# Mutating a minibinder against a GIY-YIG nuclease

The target was a GIY-YIG nuclease family protein from Methanomicrobiales.

Target sequence: MDKGIYTLVLESKGADIEIGALGNLTIPGGYLIYVGSALGPGGLGRISRHKTTAHDGRRPHWHIDYLLQHPSTRLIASVAAPTTERLECTLADLVGGPSIPGFGASDCRCRSHLFIRLDDPASELADIFSSIGLMATIRRY

Starting binder sequence: MKEILKIIKELEKKLKKNPKIFKSAKEAISFFIKKYGLENFKGKKQIEQYLEYYYEYWSRKFLRR

A model of the two together, with the target as the first chain:
């Protein structure tokens, strides 16, 4: 799989969820945007690993795994583009808006990689990818 | 959810005009719950959660000018 950057769109019913070392967090109902990078050897195949994690109930490794496995959330889309550049923080800055502090950002200058929306953000995300010169693929699940 | 979008847009306008109009997220939440008569609304918790997240976001954004 090509290297790249991506976002996951989750639909949320709202719940208090234990997120590993972050502890118990109140996750609102609506939509969640997770910003990730796939610059490792597996590239964008990491998105398929997220989908597998949601179904298999494997031990969570990342903060996002706790959300994907929780019954209050459902992965409904991904928006991804191939790139070899380190654009994860740039993308997170452009997504903006209200967020869950510290989520997925332990080694990053960003405040958070998990953002909150009231409406389905897939088209918004595609526009954001375009604004930095990336042609994104939207996948629905 | 349409009502929550209306309330959130009103919060943004108030904070943009005067970022110090509320002393805290709790004060902003109380204001809108009372204004729209939501004390017993089934969706109150979700409205409060979104008001808190948007208050924190816009307060930081507009106060840093």
């Amino acid at each position: 799989m090509d290297k790249g950057i991506y976002t996951l769109v989750l639909e949320s019913k709202g719940a208090d969820i234990e997120i590993g070392a972050l502890g118990n967090l109140t996750i609102p109902g609506g939509y969640l945007i997770y910003v990730g990078s796939a610059l490792g050897p597996g590239g964008l195949g990491r998105i398929s690993r997220h989908k597998t994690t949601a179904h298999d109930g494997r031990r969570p490794h990342w903060h996002i795994d706790y959300l994907l496995q929780h019954p209050s959330t459902r992965l409904i889309a991904s928006v991804a583009a191939p790139t070899t550049e380190r654009l994860e923080c740039t993308l997170a800055d452009l997504v903006g808006g209200p967020s869950i502090p510290g989520f997925g950002a332990s080694d990053c200058r960003c405040r958070s990689h998990l953002f909150i929306r009231l409406d389905d953000p897939a088209s918004e995300l595609a526009d954001i990818f375009s604004s930095i010169g990336l042609m994104a693929t939207i996948r629905r699940y | 959810m349409k009502e929550i979008l209306k309330i959130i847009k009103e919060l943004e306008k108030k904070l943009k005009k005067n970022p110090k109009i509320f002393k805290s997220a709790k004060e902003a939440i109380s204001f809108f719950i009372k204004k729209y008569g939501l004390e017993n609304f089934k969706g109150k918790k979700q409205i409060e959660q979104y008001l808190e997240y948007y208050y924190e976001y816009w307060s930081r954004k507009f106060l840093r000018r």

All structures and outcomes here were computed rather than measured, so real binding may differ.

## 1. L5F and R60A

The first candidate, L5F with R60A, ranked lower than the starting design, which remained the template for further mutations. Binder Leu5, in helix 1, had rested against target Leu118, while Arg60, in helix 3, had touched target Arg111 despite their like charges. The candidate could not be placed reliably, and neither mutation could be blamed alone.

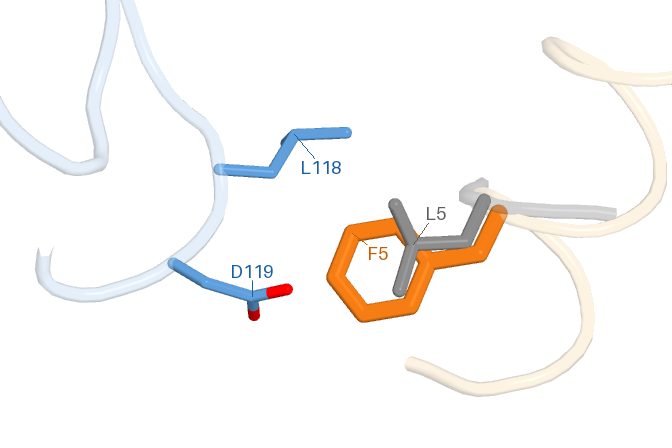
L5F overlaid on the earlier pose near Leu118 and Asp119, with the old side chain gray, the new one orange and target residues blue. Only one of the repeated predictions is pictured each time, with dashes for its possible hydrogen bonds; only those that persist from model to model count as bonds in the text.

## 2. Y54H and Y57N

Y54H and Y57N together lowered the predicted affinity. Both helix 3 tyrosines had lain against a target loop, Tyr54 at Pro98 and Tyr57 at Gly97 and Pro98. Aromatic rings stack well on proline, so smaller, more polar replacements may explain why no dependable binding mode emerged.

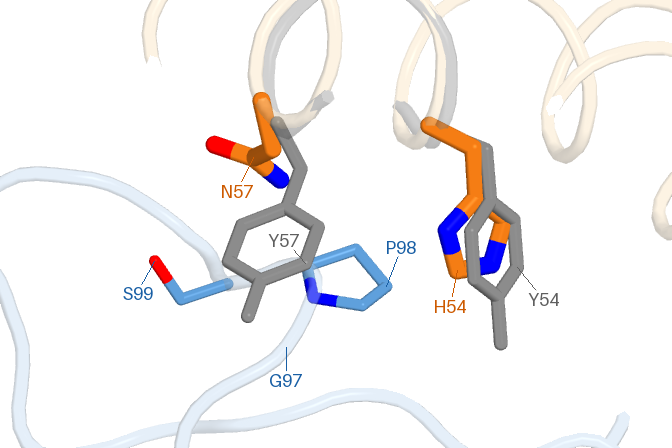
Y54H and Y57N superimposed on the earlier pose, beside target Gly97, Pro98 and Ser99.

## 3. Y57R

Y57R also ranked below the template, and its position on the target was uncertain. Arginine is long, flexible and charged, probably a poor substitute for a ring lying across target Gly97 and Pro98.

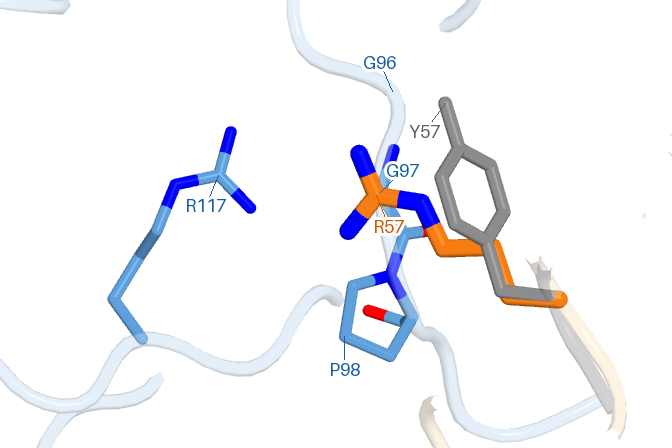
Y57R overlaid on the earlier pose, near target Gly97, Pro98 and Arg117.

## 4. Y57T

With Y57T, predicted affinity fell and the model found no convincing arrangement. Threonine retains a hydroxyl but is short and branched, and presumably could not cover target Gly97 and Pro98 as tyrosine had.

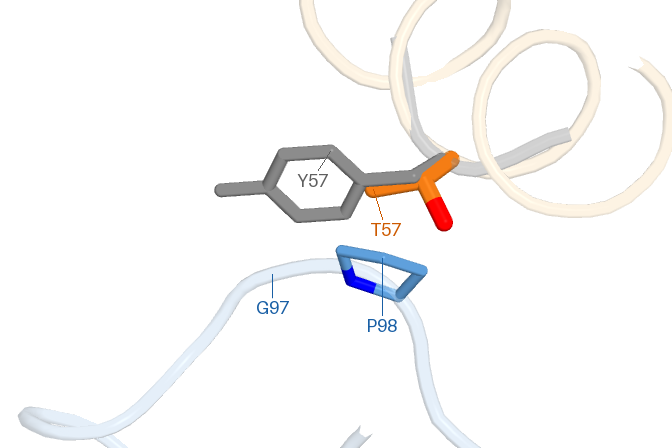
Y57T set on the earlier pose, with target Gly97 and Pro98.

## 5. Y53M

Y53M left the ranking about level, and the template was kept. Binder Tyr53, in helix 3, had hydrogen-bonded to the backbone of target Thr26 and nestled against Pro28, Ile100 and Ile116. Methionine lost the bond and Ile100, kept Pro28 and Ile116, and added Pro98. Binder Gln49 and Arg60 also lost their packing against target Thr26 and Arg111, respectively. A flexible hydrophobic side chain apparently compensated on this largely nonpolar patch.

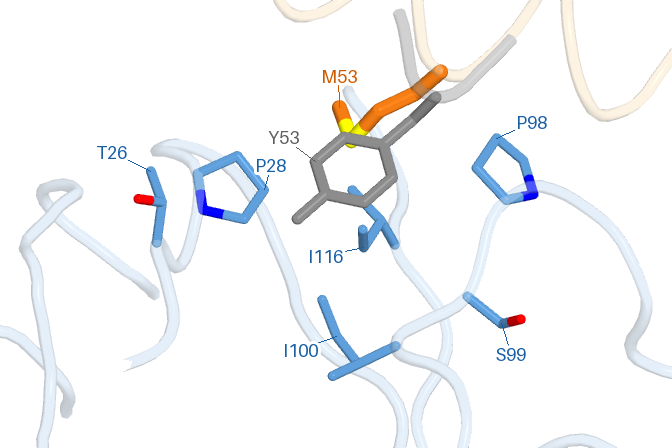
Y53M among target Thr26, Pro28, Pro98, Ile100 and Ile116.

## 6. Y57H

The Y57H candidate ranked lower, with no trustworthy placement. Histidine is aromatic, but smaller and more polar than tyrosine. Taken with arginine and threonine, it suggested that target Gly97 and Pro98 suited a broad, mostly nonpolar ring.

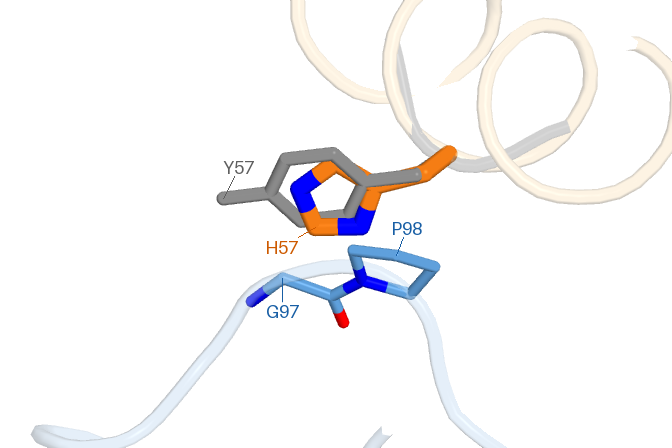
Y57H superimposed on the earlier pose, next to target Gly97 and Pro98.

## 7. Y50H

Y50H raised the predicted affinity and became the template. In helix 3, binder Tyr50 had touched target Pro28, Gly29, Ile116 and Leu118 and hydrogen-bonded to the backbones of Gly29 and Arg117. Histidine kept only the Pro28 and Leu118 packing and the Gly29 bond, while binder Tyr53 gained target Ser99. The contacts did not readily explain the improvement, though a smaller ring may have let the helix settle better.

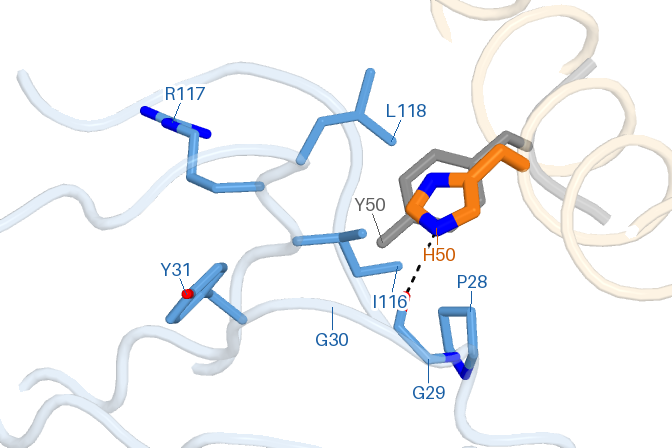
Y50H with target Pro28, Gly29, Ile116, Arg117 and Leu118.

## 8. Q46N

Q46N ranked far higher and was carried forward. Binder Gln46, in helix 3, only grazed target Gly29 and Gly30 in the template. Asparagine, one carbon shorter, sat against Gly29 and hydrogen-bonded to its backbone, although binder Tyr53 lost target Ser99. Glycine leaves its backbone accessible, and the shorter amide seemed to meet it at a suitable distance.

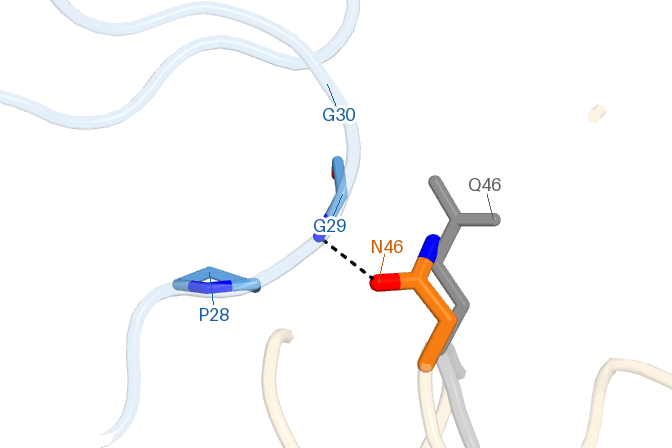
Q46N beside target Pro28, Gly29 and Gly30.

## 9. Y54R

Predicted affinity dropped sharply with Y54R. Binder Tyr54 had leaned on target Pro98, and the arginine candidate had no reliable bound structure. As at position 57, a charged chain appeared unable to replace a ring against this loop.

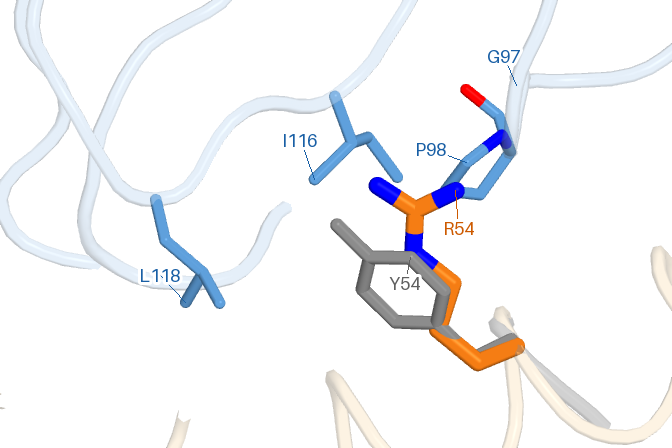
Y54R overlaid on the earlier pose, near target Pro98, Ile116 and Leu118.

## 10. N46K and H50Y

Combining N46K with H50Y gave a far lower ranking and an uncertain placement. Binder Asn46 and His50 had both hydrogen-bonded to the backbone of target Gly29, and both were replaced by longer side chains. The return to tyrosine undid an earlier gain, but its share of the loss could not be separated from lysine's.

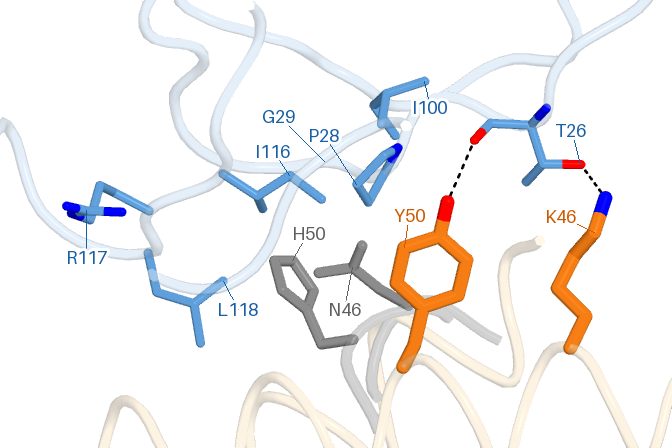
N46K and H50Y with target Pro28, Gly29, Ile116 and Leu118.

## 11. Q49F

Q49F ranked far below the template. Binder Gln49, in helix 3, had rested on target Thr26, at the edge of the Pro28 loop. No credible complex was predicted with phenylalanine, perhaps because its rigid ring needed more room than the site offered.

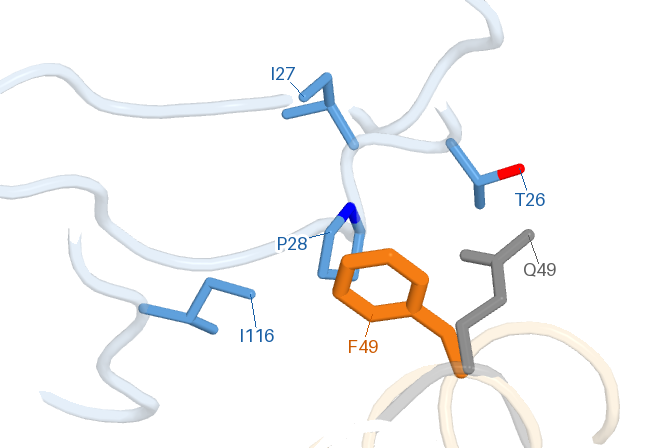
Q49F set on the earlier pose, by target Thr26, Ile27 and Pro28.

## 12. Q49A

For Q49A, predicted affinity was higher, and this candidate became the template. Alanine touched target Pro28 where glutamine had touched Thr26. Binder Lys45 gained a salt bridge with target Asp16 and Tyr53 regained target Ser99, while Asn46 lost its packing on target Gly29 but kept the hydrogen bond. A small side chain may have allowed a closer approach, consistent with the phenylalanine result.

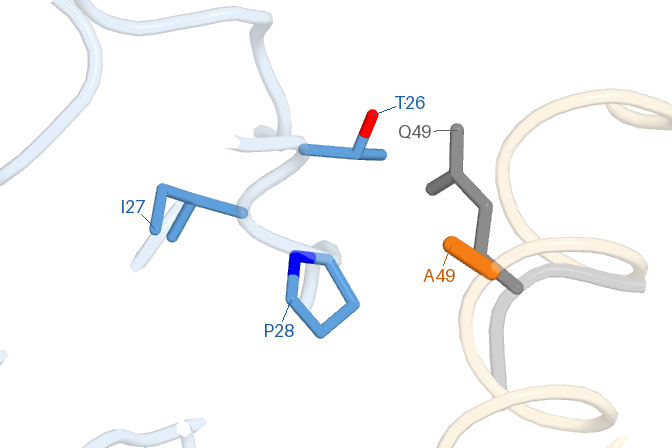
Q49A beside target Thr26, Ile27 and Pro28.

## 13. N46T

N46T sent the ranking far down. Threonine made no stable target contact, the bond to target Gly29 disappeared, and the binder shifted. Binder Ala49 and His50 left target Pro28, and the Lys45 bridge to target Asp16 broke. His50 instead met target Pro98 and Ile116, and binder Lys9 paired with target Asp119, without making up the loss. Asn46 therefore seemed to help anchor the binder.

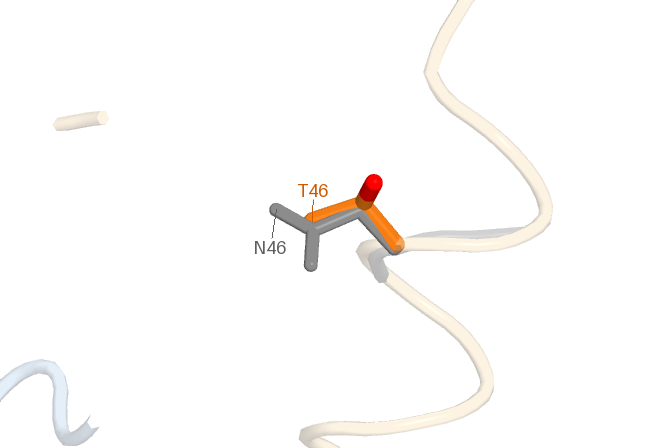
N46T with the old binder laid onto the new pose and no target residue close enough to draw.

## 14. Y53H

Y53H brought a much lower predicted affinity. Histidine kept the backbone bond to target Thr26 and contact with Pro28 and Ile116, but lost Ser99 and Ile100. Binder Asn46 regained its packing on target Gly29, while the bridge from Lys45 to target Asp16 vanished. Methionine had been tolerated without the Thr26 bond, albeit in an earlier template, so hydrophobic bulk probably mattered more here than hydrogen bonding.

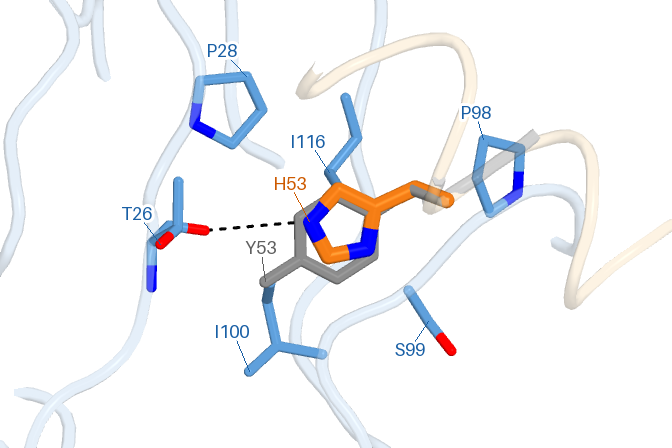
Y53H among target Thr26, Pro28, Ser99, Ile100 and Ile116.

## 15. N46F

The N46F candidate ranked far lower and could not be positioned with confidence. Phenylalanine's side chain cannot reproduce the hydrogen bond to target Gly29. Since glutamine and threonine had also done worse than asparagine, the site appeared to need both a polar group and the appropriate reach.

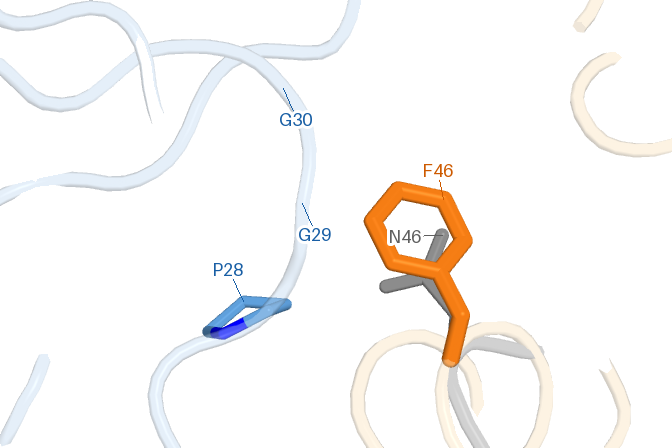
N46F superimposed on the earlier pose, near target Pro28, Gly29 and Gly30.

## 16. H50S

With H50S, predicted affinity fell steeply and no dependable binding mode remained. Serine can hydrogen-bond, but was probably too small to span target Pro28 and Leu118 while reaching Gly29, as binder His50 had. Histidine seemed to offer a useful size between serine and tyrosine.

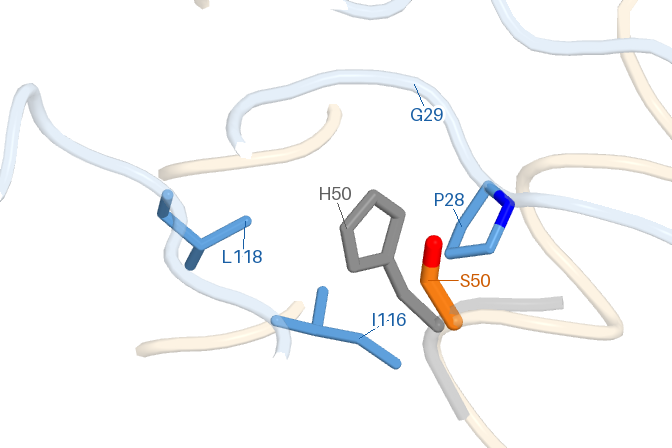
H50S with target Pro28, Gly29, Ile116 and Leu118.

## 17. I4V and L5K

I4V with L5K ranked higher, and both were carried forward. The original helix 1 residues had each touched target Leu118. Val4 now only brushed it, whereas Lys5 kept that contact and added a salt bridge to target Asp119. Lysine's hydrocarbon stem and charged tip plausibly suited these neighbors, but neither mutation was tested alone.

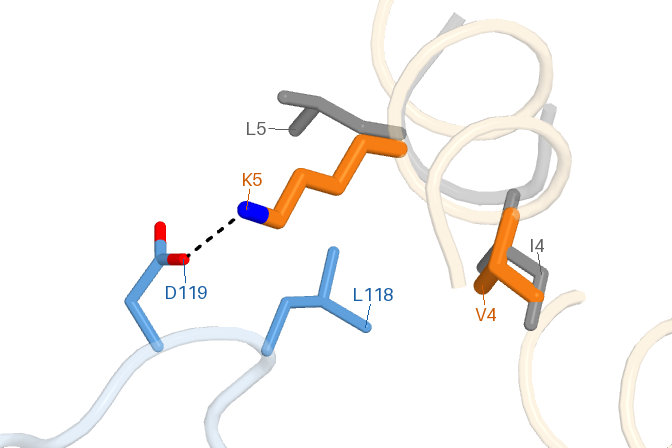
I4V and L5K next to target Leu118 and Asp119.

## 18. Y55F

Y55F made little difference to the ranking and was not retained. Neither side chain at this helix 3 position held a lasting target contact. A salt bridge appeared between binder Glu56 and target Arg111, with no evident benefit.

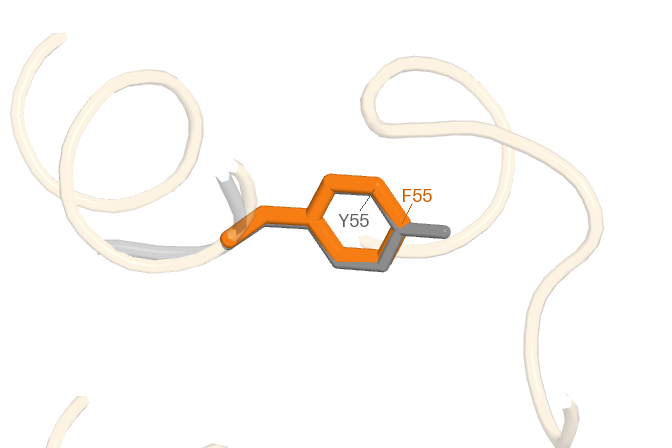
Y55F, with no target residue near enough to draw.

## 19. K14R

Predicted affinity was essentially unchanged by K14R, and the template stayed. The mutation preserved a positive charge in helix 1, where neither residue steadily engaged the target.

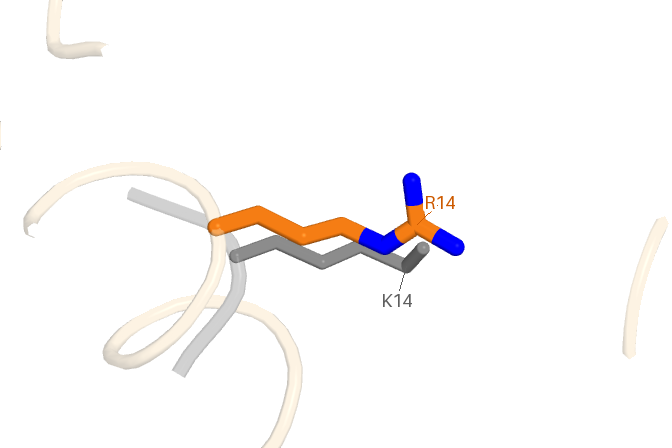
K14R, with no target residue within drawing range.

## The final design and what the target favored

The best design was candidate 17, carrying I4V, L5K, Q46N, Q49A and Y50H. It ranked far above the start, and its interface was predicted with confidence.

Final binder sequence: MKEVKKIIKELEKKLKKNPKIFKSAKEAISFFIKKYGLENFKGKKNIEAHLEYYYEYWSRKFLRR

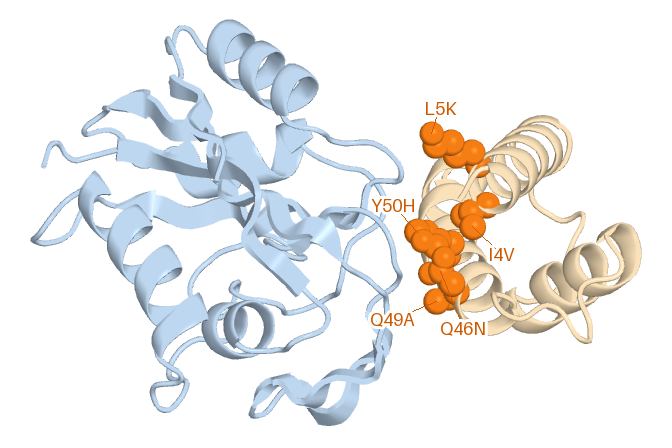
The final complex, with the target pale blue, the binder pale orange and the mutated side chains as orange spheres.

The predictions favored a close fit between binder helix 3 and the target loop at Pro28 and Gly29. That meant a short amide at position 46 to bond with the Gly29 backbone, a small side chain at 49 against Pro28, and histidine at 50 to combine packing with another Gly29 bond. Farther along, they favored hydrophobic bulk at 53, over target Pro28, Ile100 and Ile116, and tyrosine rings at 54 and 57 against Pro98.

Around this core, binder Lys5, Ile8 and Tyr54 covered target Leu118 in the final model. Binder Lys5 and Lys45 paired with target Asp119 and Asp16, respectively, though the value of each bridge was not isolated. Binder Arg60 remained near the like-charged target Arg111.

The predictions argued against threonine or phenylalanine at 46, a bulky ring at 49, serine at 50, histidine at 53, arginine at 54, and smaller or charged replacements at 57. Conservative changes at 14 and 55, which had no steady target contacts, offered no predicted gain.